Student: The target is the cell division protein BolA from Gammaproteobacteria: MEIDDVKNLIVRQVPDAEIYVQGEGCNFSVDVISESFSGISKLNRQKKVLSAIKDQLATGEIHAMSVKAFTPEEWKALTLVSIQ

The starting binder is a nanobody: QVQLQESGGGLVQAGGSLRLSCAASGSISNIISMGWYRQAPGKQRELVAHSFNGGSTDYADSVKGRFTISRDNAKNTVYLQMNSLKPEDTAVYYCNAVQLLPFGRFEHYWGQGTQVTVSS

Computed backbone of the complex, before any changes:
Amino acid sequence: MEIDDVKNLIVRQVPDAEIYVQGEGCNFSVDVISESFSGISKLNRQKKVLSAIKDQLATGEIHAMSVKAFTPEEWKALTLVSIQ
Amino acid sequence: QVQLQESGGGLVQAGGSLRLSCAASGSISNIISMGWYRQAPGKQRELVAHSFNGGSTDYADSVKGRFTISRDNAKNTVYLQMNSLKPEDTAVYYCNAVQLLPFGRFEHYWGQGTQVTVSS
Repeated sequence: MEIDDVKNLIVRQVPDAEIYVQGEGCNFSVDVISESFSGISKLNRQKKVLSAIKDQLATGEIHAMSVKAFTPEEWKALTLVSIQ
Repeated sequence: QVQLQESGGGLVQAGGSLRLSCAASGSISNIISMGWYRQAPGKQRELVAHSFNGGSTDYADSVKGRFTISRDNAKNTVYLQMNSLKPEDTAVYYCNAVQLLPFGRFEHYWGQGTQVTVSS
């Protein structure tokens, strides 16, 4: 699986997401940012993203995917420094 | 590693304008955000503005409407246009870049800082 193929699968499930895919071979680390995650638990966000690749997990095209899913506000808070 | 080169600071009268620039070089893949923090004497470093890859921005309330952040991704350069400057804007301004690492981790890089002094 290429990184762009993984992105394309995820965007079908989360159309307005900002998506970062890192990895090689069949193991991927994915960060997904979308307002659609607002009000949704961490677990249910992960399930939504993983549902986009369920066939590829079944065939072994993707062996493992680590998913982190954020709202834009959560993403900003994690990336900005509040200390001095 | 990422190196940040700042320019554009100086002395300006109140009501004046300055434009800061910061260029990133080195291992710049997956830089997801660039922006500016500032630190005045005796105060904590605070966010001024940050520009994210998705096009969103974040500004401190104290600079909204006066400062504009922009980013040239092809040059890996961020700019801060500072208008209607006030003596309260006097500080060392630090460029900041955020690099995404696997598993939702971040690495922060900082410039050496550039002095902005606004005289009354």

How does it sit on BolA?

Tutor: The structures, and whether a mutation strengthens, weakens or preserves binding, are computed rather than measured. Numbering is sequential along each chain, not an antibody scheme.

The binder's Ile32 in CDR1 and Leu100 in CDR3 both rest against target Tyr20, on a strand, and target Trp75, on a helix. Binder Phe106 lies along that helix, while binder Phe103 reaches the strands at target Ser29 and Ser66. CDR2 and framework residues cover the target's loop at Leu80 and Val81. This design is the reference until a mutant betters it, and each mutant is built on the current reference.

Student: Rate Asn53Tyr/Pro102Val as positive, negative or null for affinity.

Tutor: Negative, by prediction. In CDR2, Asn53 hydrogen-bonds to target Tyr20, whereas tyrosine only grazes it. In CDR3, Val102 keeps proline's contact with target Gln22 and adds a backbone hydrogen bond, but binder Phe103 loses its hold on target Ser29. Proline's rigidity may help shape this loop.

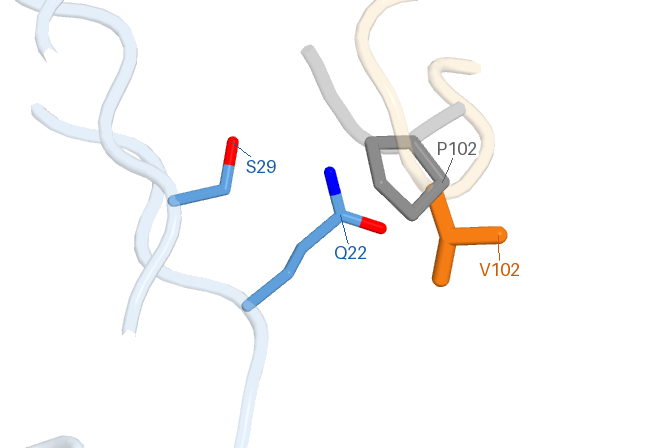
Pro102Val, with the old side chain gray, the new one orange, and target Gln22 and Ser29 blue. In every panel, a dashed line is a polar contact in that particular model; some don't hold up in repeat predictions, and the text doesn't count them.

Student: Does Ile32Lys/Leu100Gln make this a better or a worse binder?

Tutor: A far worse one, as modelled. No reliable pose emerges, so the new contacts are unknown. Both original side chains lie against target Tyr20 and Trp75, and these more polar replacements probably cover the rings poorly.

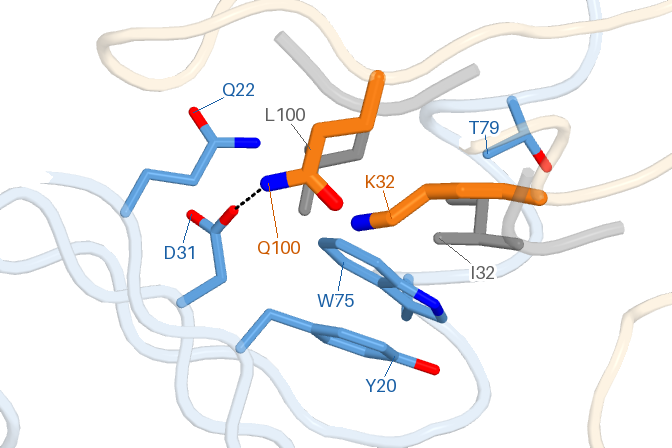
Leu100Gln and Ile32Lys near target Tyr20, Asp31 and Trp75.

Student: Briefly: Ile32Lys/Phe106Val and binding?

Tutor: Predicted to impair it. Lys32 hardly meets target Tyr20 and Trp75. Phe106 covers target Trp75, Leu78 and Thr79, but the smaller valine only brushes the leucine. Binder Asn53 also loses its hydrogen bond. Thinner hydrophobic packing is a plausible cause.

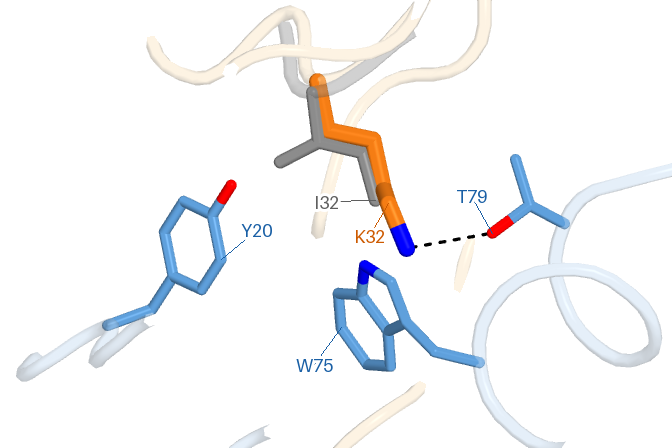
Ile32Lys beside target Tyr20, Trp75 and Thr79.

Student: Gly54Lys/Leu101Phe: good idea or bad idea for binding?

Tutor: Good idea; predicted affinity rises, and this becomes the reference. In CDR2, Gly54 scarcely reaches target Glu18, while lysine settles against it. Their opposite charges may help, although no salt bridge appears. Position 101 in CDR3 only skims target Gln22 with either side chain, and binder Phe103 loses its packing against target Ser29. Neither mutation can be credited alone.

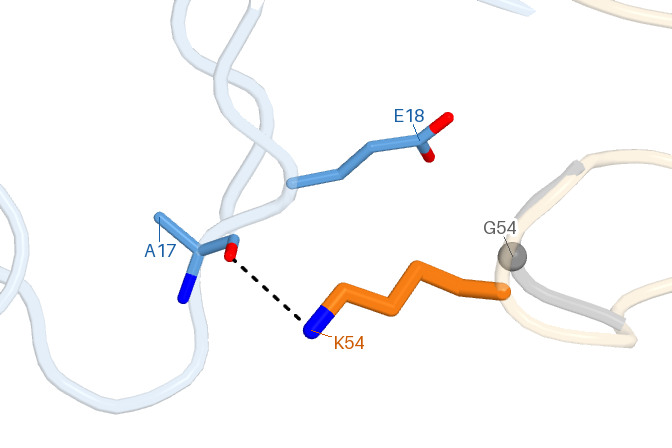
Gly54Lys with target Ala17 and Glu18.

Student: Should I expect Asn30Gly/Phe103His to leave binding intact, or change it?

Tutor: Expect a change for the worse. In CDR1, glycine gives up Asn30's faint contact with target Tyr20 and Gln22. His103 keeps the backbone hydrogen bond to target Ser29 but no longer leans on target Ser66, perhaps because its ring is smaller and more polar. A new backbone bond from binder Leu100 to target Gln22 is apparently not enough to compensate.

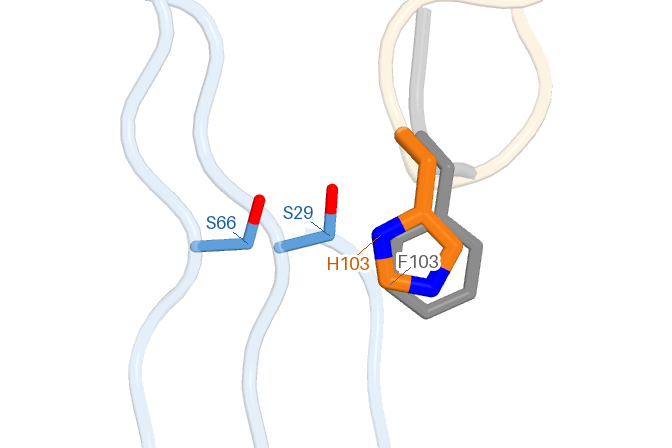
Phe103His with target Ser29 and Ser66.

Student: Gain, loss or no change from Ile32Tyr/Phe103Trp?

Tutor: A large computed loss, with no dependable placement of the binder. In the reference, Ile32 fits among target Tyr20, Trp75 and Thr79, and Phe103 meets target Ser29 and Ser66. Both replacements are bulkier, so crowding is possible, but there are no new contacts to confirm it.

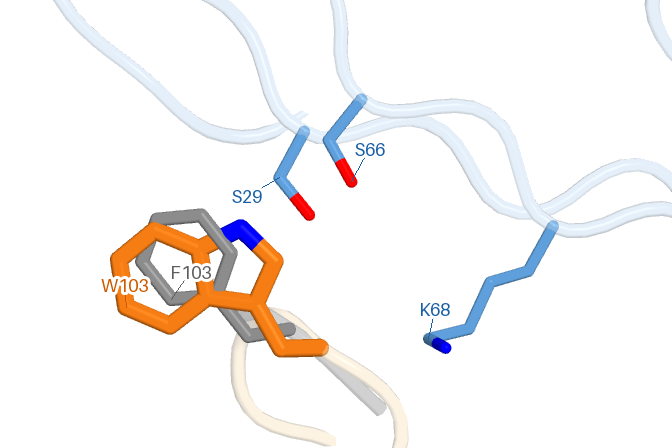
Phe103Trp, laid onto the reference pose, near target Ser29, Ser66 and Lys68.

Student: Is Phe52Trp/Leu100Gly positive, negative or null for affinity?

Tutor: Strongly negative, the prediction says, and again the pose is unresolved. Phe52 in CDR2 normally sits against target Trp75, Lys76 and Leu80, where tryptophan may be too large. Gly100 removes the side chain that meets target Tyr20, Asp31 and Trp75, and may loosen CDR3.

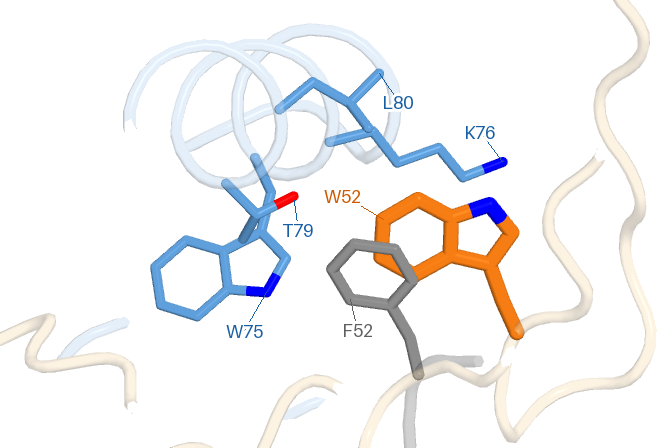
Phe52Trp among target Trp75, Lys76, Thr79 and Leu80.

Student: Would Asn30Tyr/Gly104Val give a better or a worse binder?

Tutor: A far better one in the model, and the new reference. Where Asn30 makes only glancing contact, Tyr30 lies against target Val21 and Gln22 and hydrogen-bonds to that valine's backbone. In CDR3, Gly104 hardly reaches the target, but valine meets target Lys68 and Phe70. Both mutations plausibly fill unused space over the strands. Binder Leu100 also gains a backbone bond to target Gln22, while binder Leu47 leaves target Leu80.

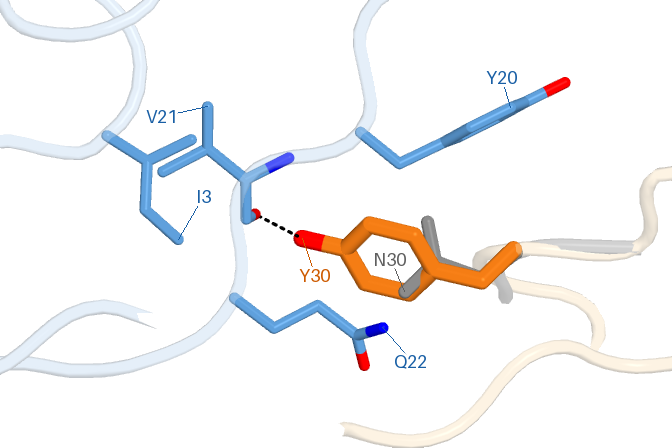
Asn30Tyr near target Ile3, Tyr20, Val21 and Gln22.

Student: In short, what does Leu100Arg/Glu107Tyr do to binding?

Tutor: It improves predicted binding, so both mutations join the reference. Arg100 gives up contacts with target Tyr20 and Gln22 but stays against target Trp75 and forms a salt bridge with target Asp31. Its long aliphatic stem and charged tip seem to suit a ring beside an acid. Nearby contacts shift: binder Pro102 gains target Tyr20, and binder Val104 loses target Lys68. Position 107 in CDR3 has no lasting contact before or after, though an indirect contribution is possible.

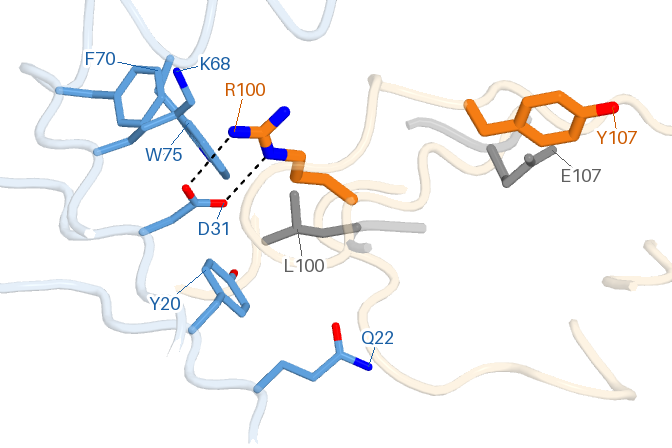
Leu100Arg and Glu107Tyr, shown with target Tyr20, Asp31, Lys68 and Trp75.

Student: Is Tyr30Arg/His108Asn a good or a bad idea?

Tutor: Bad idea; modelled binding drops sharply. Arg30 keeps the bond to the backbone of target Val21 but loses the ring's packing. In CDR3, Asn108 trades histidine's bond to the backbone of target Thr79 for one to target Ser82. New contacts gather at the target's tail while binder Phe52 leaves target Trp75, which suggests an unfavorable shift away from the helix.

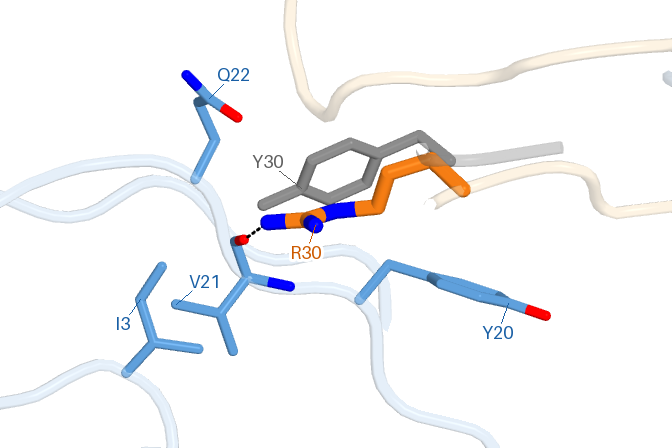
Tyr30Arg beside target Tyr20, Val21 and Gln22.

Student: Will Arg100Tyr/Phe103Tyr leave binding intact, or change it?

Tutor: It is expected to change it, much for the worse. Tyr100 touches target Tyr20 and Trp75, but offers target Asp31 only a neutral hydrogen bond in place of the salt bridge. Phe103 by now spans target Ser29, Ser66, Val67 and Lys68, and tyrosine loses nearly all of that, perhaps because its hydroxyl does not fit. Binder Tyr30 also lets go of target Val21.

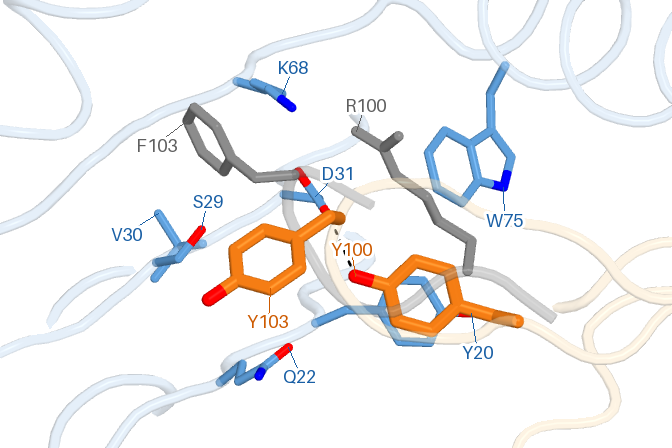
Phe103Tyr and Arg100Tyr with target Tyr20, Ser29, Asp31 and Trp75.

Student: Ile32Phe/Phe101Gly: gain, loss or no change?

Tutor: A heavy predicted loss. Phe32 meets the same target residues as isoleucine, and Gly101 swaps packing against target Gln22 for a backbone hydrogen bond. Those local changes explain little. Contacts with target Val21, Leu80 and Gln84 are lost elsewhere, so extra bulk or a looser loop may disturb the wider fit.

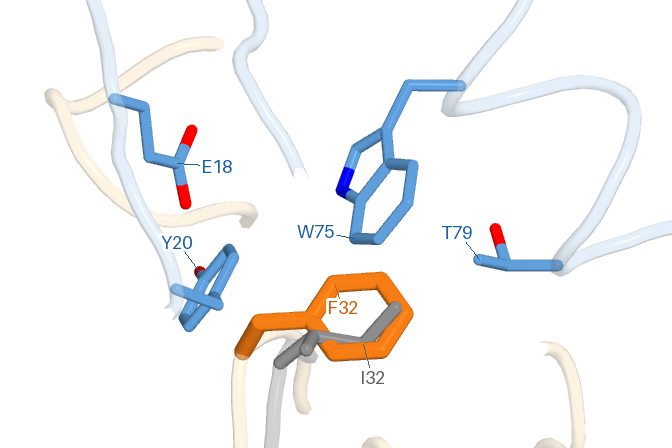
Ile32Phe among target Tyr20, Trp75 and Thr79.

Student: How would you rate Lys54Arg/Arg100Asp for affinity?

Tutor: Very negative, as computed, with no trustworthy pose. Arg54 preserves the charge of the lysine beside target Glu18. Asp100, however, puts an acid where arginine pairs with target Asp31. Repulsion is the natural suspect, though this double mutant cannot prove it.

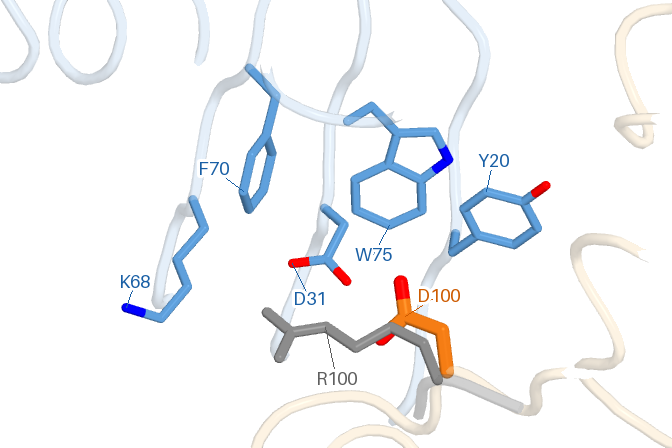
Arg100Asp, laid onto the reference pose, near target Asp31, Lys68 and Trp75.

Student: Better or worse binder with Tyr30Ser/Phe106Leu?

Tutor: Much worse, by prediction. Ser30 makes no stable contact where tyrosine engages target Tyr20 and Val21. Leu106 keeps target Leu78 but loses target Trp75 and Thr79. Binder Phe101 and Pro102 also shed strand contacts. The smaller side chains apparently cannot cover what the rings do.

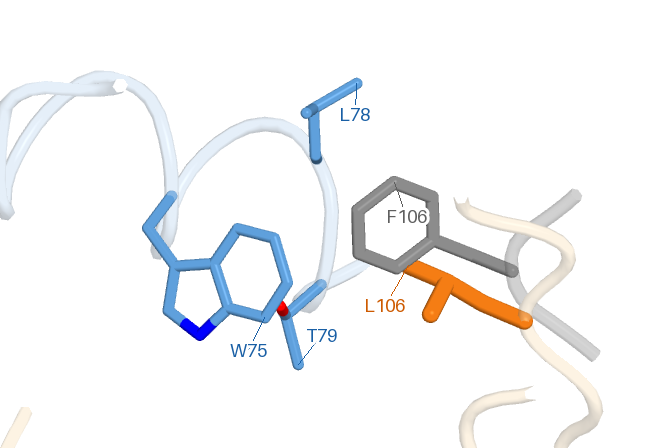
Phe106Leu with target Trp75, Leu78 and Thr79.

Student: Briefly, how does Asn53Arg/Phe103Glu affect binding?

Tutor: It impairs it in the model. Arg53 rests against target Tyr20 without asparagine's hydrogen bond. Glu103 touches target Ser29 and hydrogen-bonds to target Ser66, but loses target Val67 and Lys68. A polar bond seems a poor exchange for the ring's broad coverage.

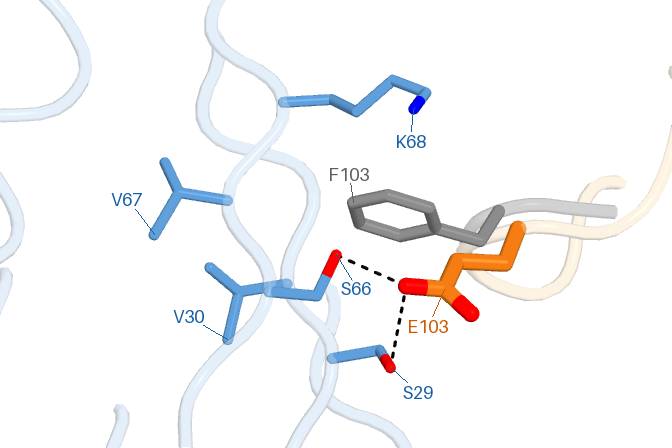
Phe103Glu near target Ser29, Ser66, Val67 and Lys68.

Student: Ser33Arg/His108Tyr: good or bad for binding?

Tutor: Bad; predicted affinity falls steeply. In CDR1, Ser33 only grazes target Thr79, and arginine hydrogen-bonds to its backbone. Tyr108 loses histidine's bond to that same backbone and lies against target Val81 instead. Binder Ile32, Gln44 and Leu47 all lose contacts, so the larger side chains may be displacing the binder.

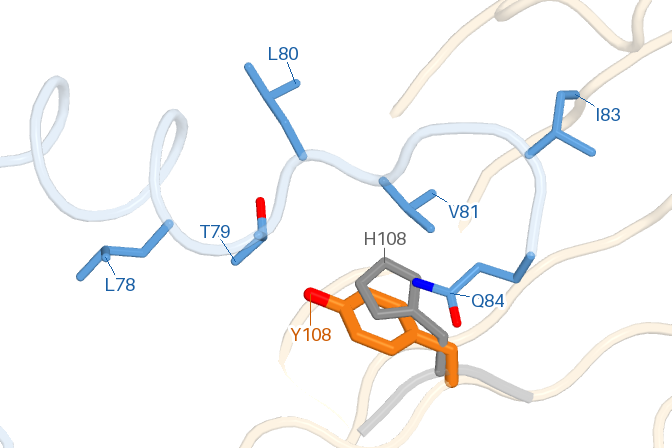
His108Tyr with target Thr79, Val81 and Ile83.

Student: Should I expect binding to change with Tyr30Phe/Asp58Asn?

Tutor: Expect it to stay about the same, so the reference is kept. Phe30 still lies against target Tyr20 and Val21 without the hydrogen bond, suggesting that the ring matters more than the hydroxyl. In CDR2, Asn58 retains target Leu80 and adds target Lys76, while binder Phe101 slips off target Gln22. Opposing effects could be cancelling.

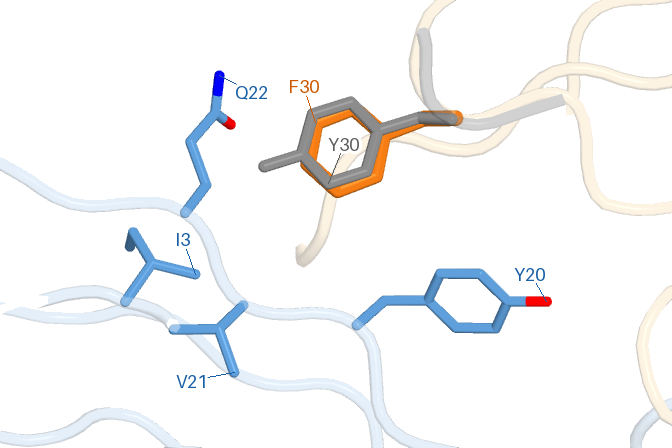
Tyr30Phe beside target Tyr20, Val21 and Gln22.

Student: Which design comes out best overall?

Tutor: The one carrying Asn30Tyr/Gly54Lys/Leu100Arg/Leu101Phe/Gly104Val/Glu107Tyr. It is predicted to bind far better than the start, and its interface is modelled with confidence.

Its sequence is: QVQLQESGGGLVQAGGSLRLSCAASGSISYIISMGWYRQAPGKQRELVAHSFNKGSTDYADSVKGRFTISRDNAKNTVYLQMNSLKPEDTAVYYCNAVQRFPFVRFYHYWGQGTQVTVSS

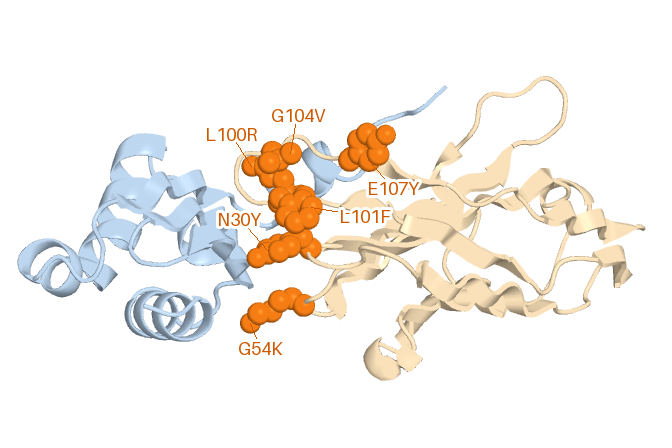
The final complex, with the target pale blue, the binder pale orange and the side chains that differ from the start as orange spheres.

Student: So what does this target want from a binder?

Tutor: The mutations come in pairs, so preferences at single positions are inferences. The predictions favor hydrophobic cover over target Tyr20 and the helix around target Trp75, supplied by a compact Ile32 and by Phe52 and Phe106. Over the strands, they favor an aromatic ring at binder position 30, with Pro102 and Phe103. Binder Val104 arrives with a large predicted gain, though its contacts fade afterwards.

They also favor positive side chains near the target's acids: Arg100 at target Asp31 and, less certainly, Lys54 at target Glu18. Binder Asn53 and His108 supply hydrogen bonds to target Tyr20 and the backbone of target Thr79.

In the binder, the predictions argue against charge or extra bulk at 32, a smaller side chain at 106, any of the tried replacements for Phe103, and glycine or an acid at 100. Be wary, too, of a new hydrogen bond that comes at the cost of existing packing.